A nanobody against a Helicobacteraceae pyrophosphokinase

This site asks a binder to cover greasy and charged surface at once. Aromatic and aliphatic side chains lie near acids and an arginine, and burying those charges without a partner is costly. The target is 2-amino-4-hydroxy-6-hydroxymethyldihydropteridine pyrophosphokinase from Helicobacteraceae, and the binder is a nanobody (VHH). All structures and outcomes here are computed from predicted interfaces, not measured.

The target sequence is: MIIAPLGENRALCYDKFFPSPFRPSSKRYEVVIGVGGNLGEVPRSLQGLFRALQKAKRVDIISTSPLYYNPAFGYTEQAPFYNATMRLGWSGGYGEFFAYTSYLERRFGRPRKRAFKNAPRSLDIDILFFDGMKIKTPSLTIPHPCWAERDFVLIPLMLDS

The starting nanobody is: EVQLLESGGGLVQAGDSLRLSCAASGRSIELYAMGWFRQAPGKEREFVAAISGLGGITYYADSVKGRFTISRDNAKNTVYLQMNSLKPEDTAIYYCAAHSQILLVLPESMRNAHYWGQGTQVTVSS

Numbering runs sequentially along each chain, not by an antibody scheme. Edits are always in the binder, and each design is built on, and compared with, the best design so far.

The first design combines R27N in CDR1 with L103F in CDR3. R27 forms a salt bridge with target E30 and hydrogen-bonds to the backbone of target S25 and K27, while L103 rests on target W147, L157 and M158. The design ranks far lower than the start, with no reliable binding mode. Lost charge pairing or a crowding ring could each be responsible.

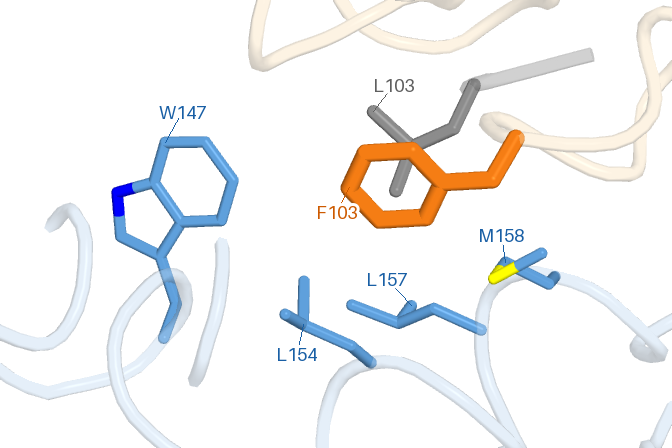
L103F near target W147, L154, L157 and M158, with the old side chain gray, the new one orange and target residues blue. Only one of the repeated predictions is pictured each time, with dashes for its possible hydrogen bonds; the text follows the consensus of the predictions, so the two can differ.

Y32K replaces a CDR1 tyrosine that lies against target E30 and hydrogen-bonds to it. This is predicted to be strongly deleterious, and the binder cannot be placed with confidence. Lysine might seem a natural partner for glutamate, but a flexible charged chain probably cannot replace a ring that holds its donor in position.

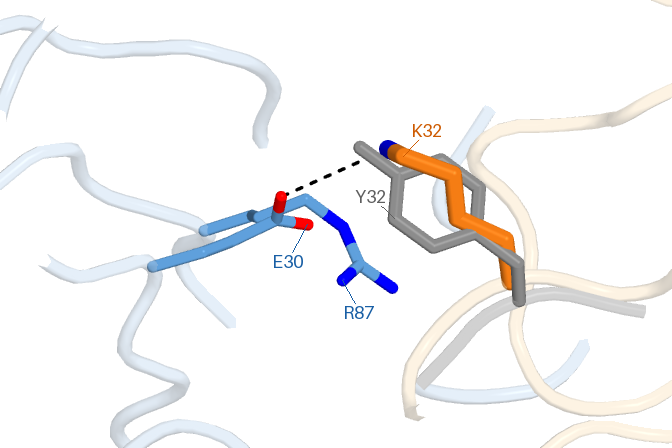
Y32K with target E30 and R87.

H99T and S100L change neighbours in CDR3. H99 touches target S161, and S100 sits against target F22 and R87, bonding to R87 through its backbone. The pair underperforms badly in silico. L100 keeps serine's contacts, but T99 has no steady partner. Binder V105 reaches target M158, while binder Q101 stops packing on it and Y115 leaves target F22, suggesting that the loop has shifted.

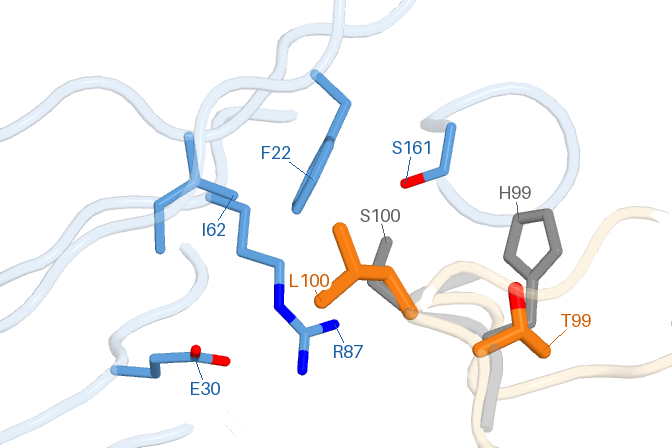
S100L and H99T with target F22, E30, R87 and S161.

Next come L54F and Q101N. L54, in CDR2, lies on target F129 and W147, and Q101 touches target M158 and S161 and hydrogen-bonds to the M158 backbone. The design ranks higher and becomes the best design so far. Both new residues keep the old contacts, and binder L31 adds one with target E30. A ring may suit the aromatic patch, and a shorter amide may make its bond with less freedom to lose, but the credit cannot be divided.

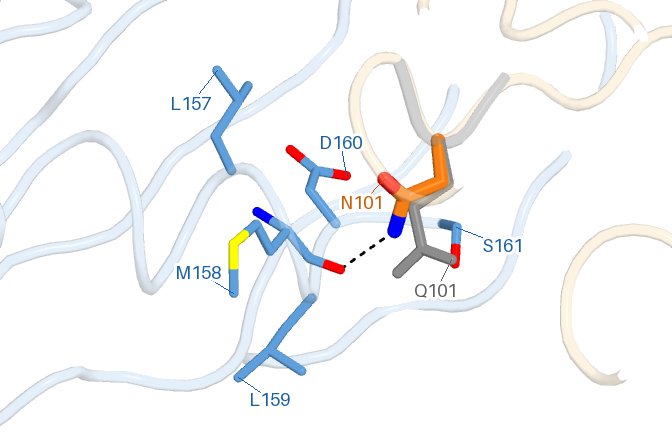
Q101N beside target L157 through S161.

N101F puts a ring in place of the amide that bonds to the backbone of target M158. The result is a much poorer predicted binder, without a dependable pose. Glutamine and asparagine both supply that hydrogen bond, whereas phenylalanine is bulkier and has no polar group to offer.

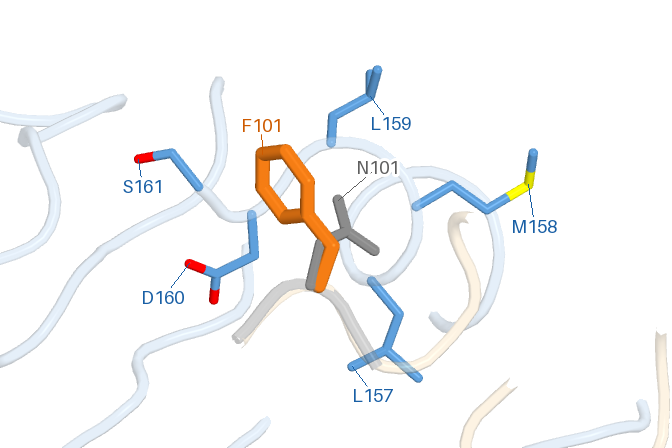
N101F beside target L157 through S161.

Y32F removes only the hydroxyl from the tyrosine bonded to target E30. The design ranks far lower. F32 merely grazes target E30 and R87, and a new bond from binder R27 to the target R28 backbone does not compensate. Together with the lysine result, this suggests that the position needs both a ring and a hydrogen-bond donor.

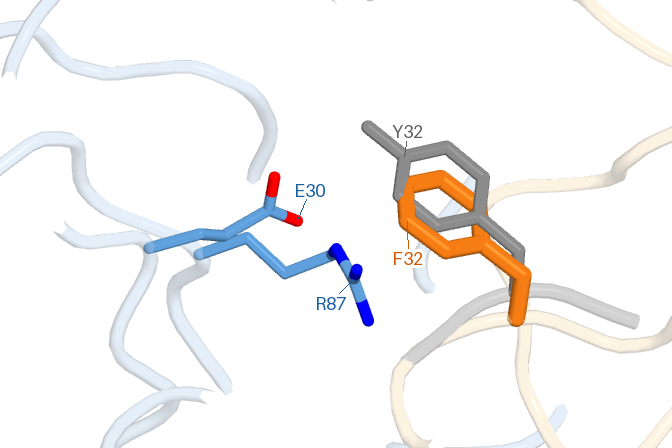
Y32F with target E30 and R87.

F54Y and I102F enlarge two residues that touch target F129, with F54 also meeting target W147. The combination is predicted to be neutral and is not kept. Y54 adds target P143, F102 adds target W147 and L157, and binder R27 again bonds to the target R28 backbone. The patch seems to have room for larger rings, though the contacts do not explain why filling it brings no gain.

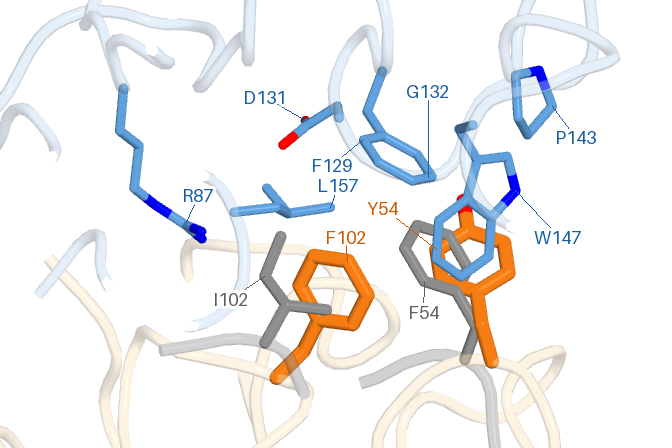
F54Y and I102F among target F129, P143, W147 and L157.

R27T and S100N alter the arginine paired with target E30 and the serine against target F22 and R87. The design underperforms severely in silico and finds no convincing placement. Threonine lacks arginine's reach and charge, and asparagine may crowd the serine's spot, but neither edit is tested alone.

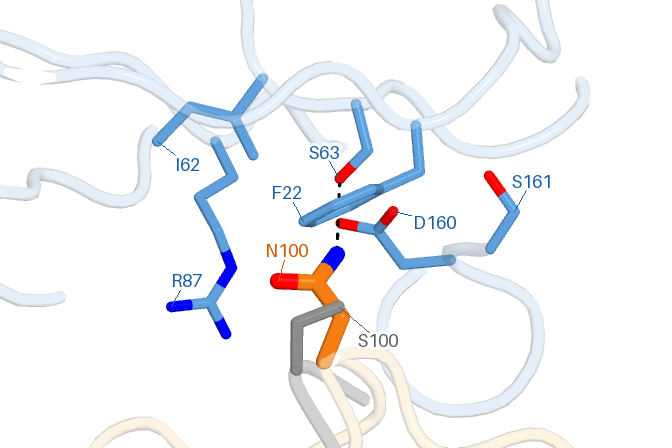
S100N near target F22, R87 and S161.

L31F, F54P and Y115L touch all three CDRs. L31 nestles among target E30, R87, F129 and D131, with a backbone bond to R87. F54 covers target F129 and W147, and Y115 meets target F22. Together the edits are predicted to be highly deleterious, leaving the pose uncertain. Two contacting rings disappear, and proline may also distort CDR2.

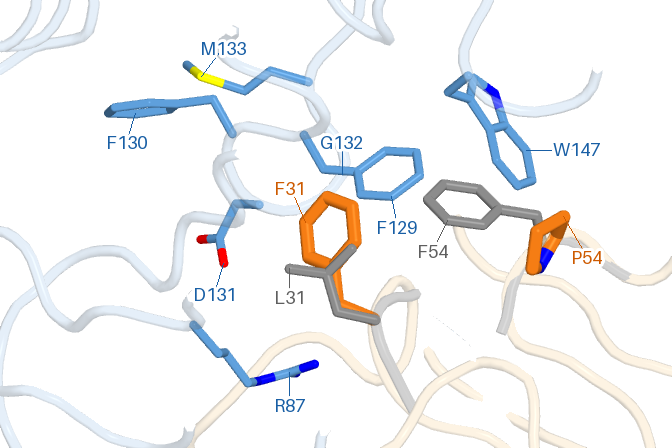
L31F and F54P near target R87, F129 and W147, with the variant laid onto the earlier design's pose.

G55L adds a side chain at a CDR2 position with no steady target contact. It outperforms the best design so far in silico and is carried forward. L55 lies against target W147, while binder R27 gains the bond to the target R28 backbone and the binder's own E30 leaves target G132. The gain probably comes from covering more of the tryptophan, right beside binder F54.

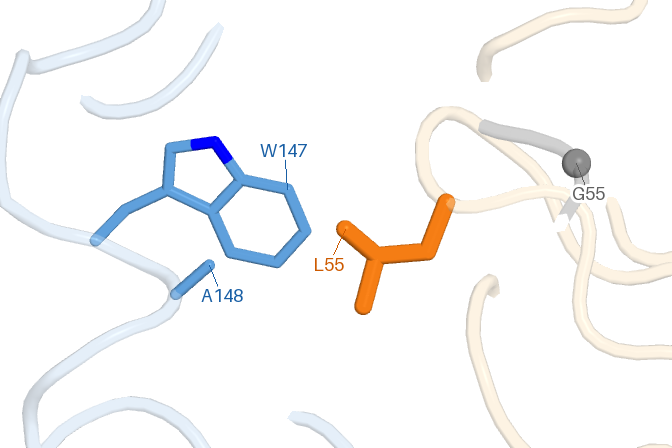
G55L with target W147 and A148, with the old binder laid onto the new pose.

R27Y and L31H both fall in CDR1. R27 now holds target E30 and the backbone of target S25, K27 and R28, and L31 lies on target E30, F129 and D131. This is a far poorer predicted binder, with no trustworthy pose. Losing the arginine's bonds while putting a polar ring against target F129 may unsettle the whole loop.

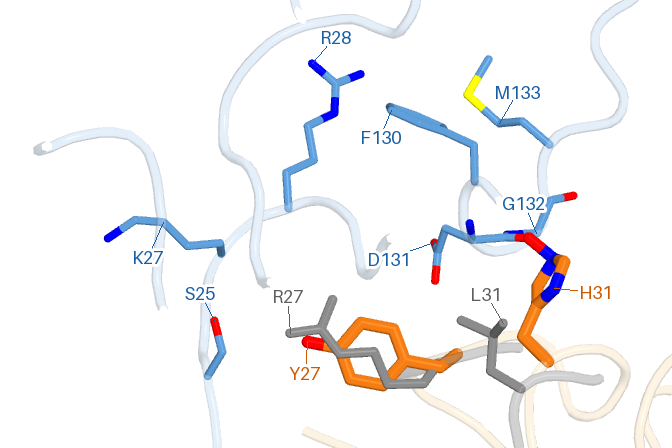
L31H and R27Y near target S25, K27, R28 and D131.

R27Y is then paired with H99T, changing that same arginine and the histidine on target S161. The design ranks far lower. Y27 touches only target G132, and T99 has no lasting contact. Binder V105 gains target M158, but binder N101 stops packing there and L103 loses target W147. Tyrosine replaces none of the arginine's polar bonds, and CDR3 appears to slip much as it did with the earlier H99T.

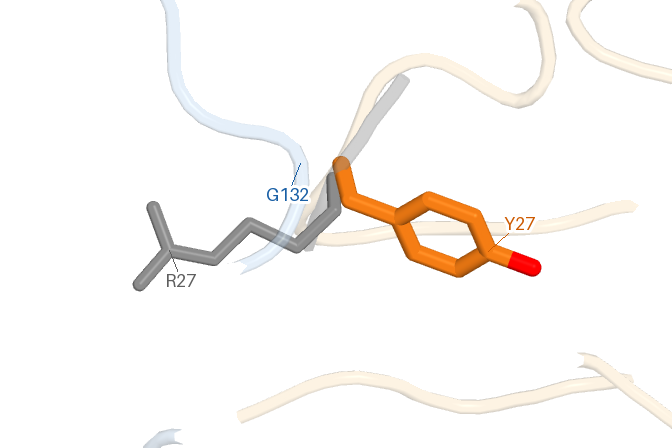
R27Y with target G132, with the old binder laid onto the new pose.

L31W, L103E and L104F replace three leucines. L31 sits by target F129 and D131, L103 on target W147, L157 and M158, and L104 only brushes target M158. The trio is predicted to be strongly deleterious, and no clear binding mode emerges. A carboxylate on a hydrophobic patch is a likely cost, though either added ring could also clash.

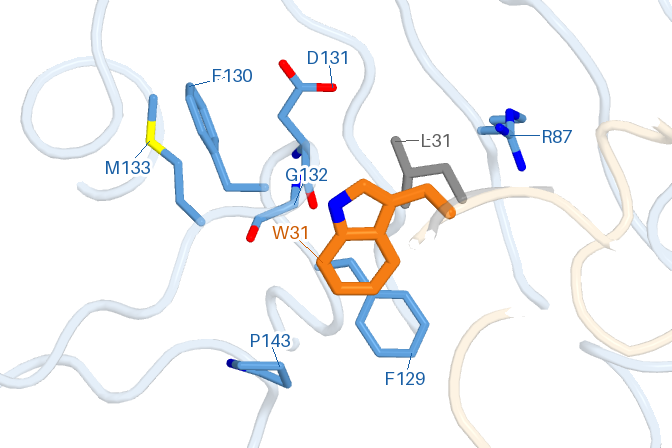
L31W near target R87, F129 and D131, with the variant laid onto the earlier design's pose.

Another design joins L31D, Y32F and L103V, changing the leucine by target F129 and D131, the tyrosine bonded to target E30, and the leucine on target W147, L157 and M158. It underperforms heavily in silico and has no reliable pose. Y32F was already costly alone, and D31 would bring an acid close to two target acids, so little can be concluded about the valine.

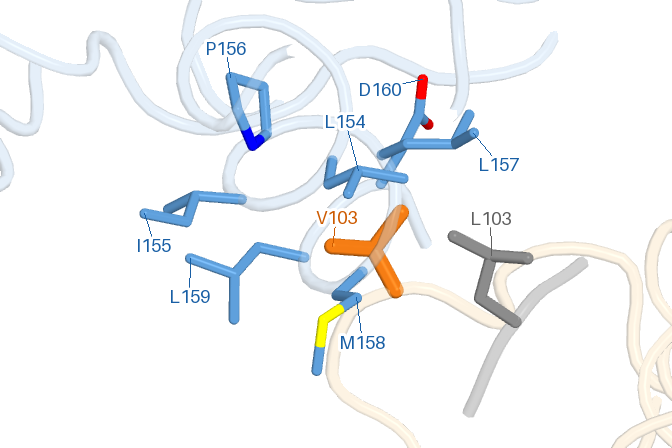
L103V beside target L154, L157 and M158, with the variant laid onto the earlier design's pose.

Y32W, L104V and Y115R alter the partner of target E30, a leucine at the edge of target M158, and a ring on target F22. The design ranks far lower. W32 keeps the hydrogen bond and reaches target F22, but V104 has no steady contact and R115 only skims target F22 and P24. Binder S100 stops packing on target R87, although N101 gains bonds to the target L157 and D160 backbone. Weaker packing around F22 and R87 may outweigh those bonds, and tryptophan's own share is unknown.

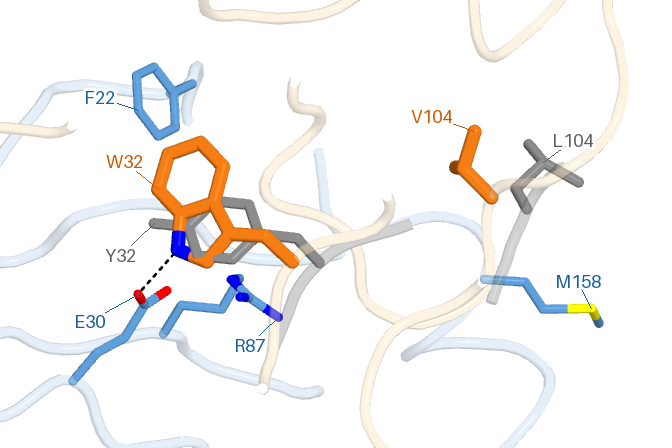
Y32W and L104V with target F22, E30, R87 and M158.

H99D swaps the histidine against target S161 for an acid. The edit is predicted to be deleterious. D99 makes no steady contact, and binder N101 stops packing on target M158, despite new contacts from binder S28, I102 and L103 to target D131, R87 and L154, respectively. The same loss at M158 accompanied both H99T designs, so histidine may help seat CDR3.

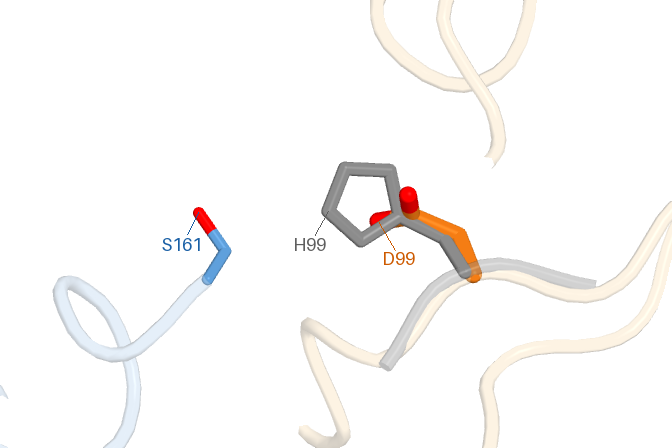
H99D with target S161.

R27H, L103V and V105P come together. R27 holds target E30 and the nearby backbone, L103 lies on target W147, L157 and M158, and V105 has no steady partner. This is a better predicted binder and becomes the best design so far. H27 gives up the salt bridge but packs against target Y29, E30 and D131, hydrogen-bonding to D131. V103 trades target W147 for L154, while binder S28 and E1 pick up target D131 and P24. P105 makes no steady contact but may stiffen CDR3. No edit is isolated, yet the salt bridge appears replaceable when other polar bonds form.

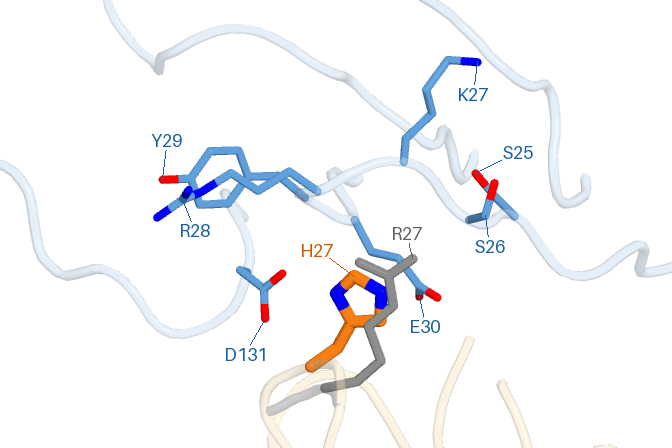
R27H with target S25 through E30 and D131.

Y115P replaces the CDR3 tyrosine resting on target F22. The design ranks far lower, and its placement is uncertain. Proline removes the aromatic contact and constrains the backbone at the loop's base, and either could explain the loss.

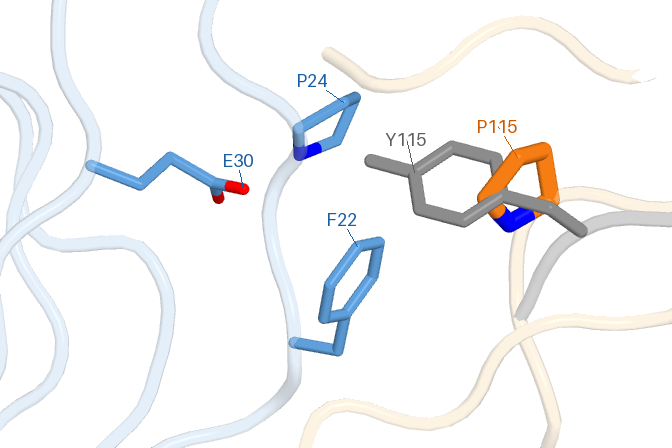
Y115P with target F22, P24 and E30.

The best design overall carries R27H, L54F, G55L, Q101N, L103V and V105P. It ranks far higher than the start, and its interface is predicted with confidence.

Its sequence is: EVQLLESGGGLVQAGDSLRLSCAASGHSIELYAMGWFRQAPGKEREFVAAISGFLGITYYADSVKGRFTISRDNAKNTVYLQMNSLKPEDTAIYYCAAHSNIVLPLPESMRNAHYWGQGTQVTVSS

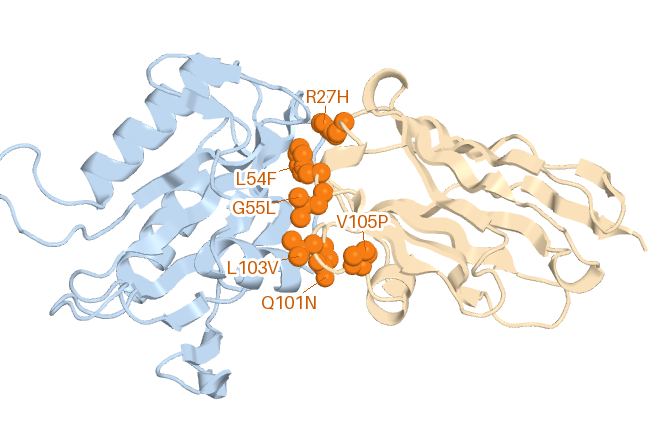
The final complex, with the target pale blue, the binder pale orange and side chains that differ from the start as orange spheres.

For this target, the predictions favor hydrophobic cover held in place by well-aimed hydrogen bonds. Target F129 and W147 suit an aromatic residue at binder 54, isoleucine at 102 and leucine at 55, the one addition shown to help by itself. The helical patch of target L154, L157 and M158 suits an aliphatic side chain at binder 103, with an amide at 101 to bond to the M158 backbone. Target E30 calls for a ring bearing a donor at binder 32, best supplied by tyrosine, and binder 27 does best as arginine or histidine, engaging a target acid.

The predictions also favor keeping binder H99 against target S161, L31 and S100 with their backbone bonds to target R87, and Y115 on target F22, although the evidence for L31 and S100 comes only from combined edits. They argue against removing the hydroxyl at 32, phenylalanine at 101, aspartate at 99 and proline at 115, and more tentatively against acids or larger rings at 31 and 103.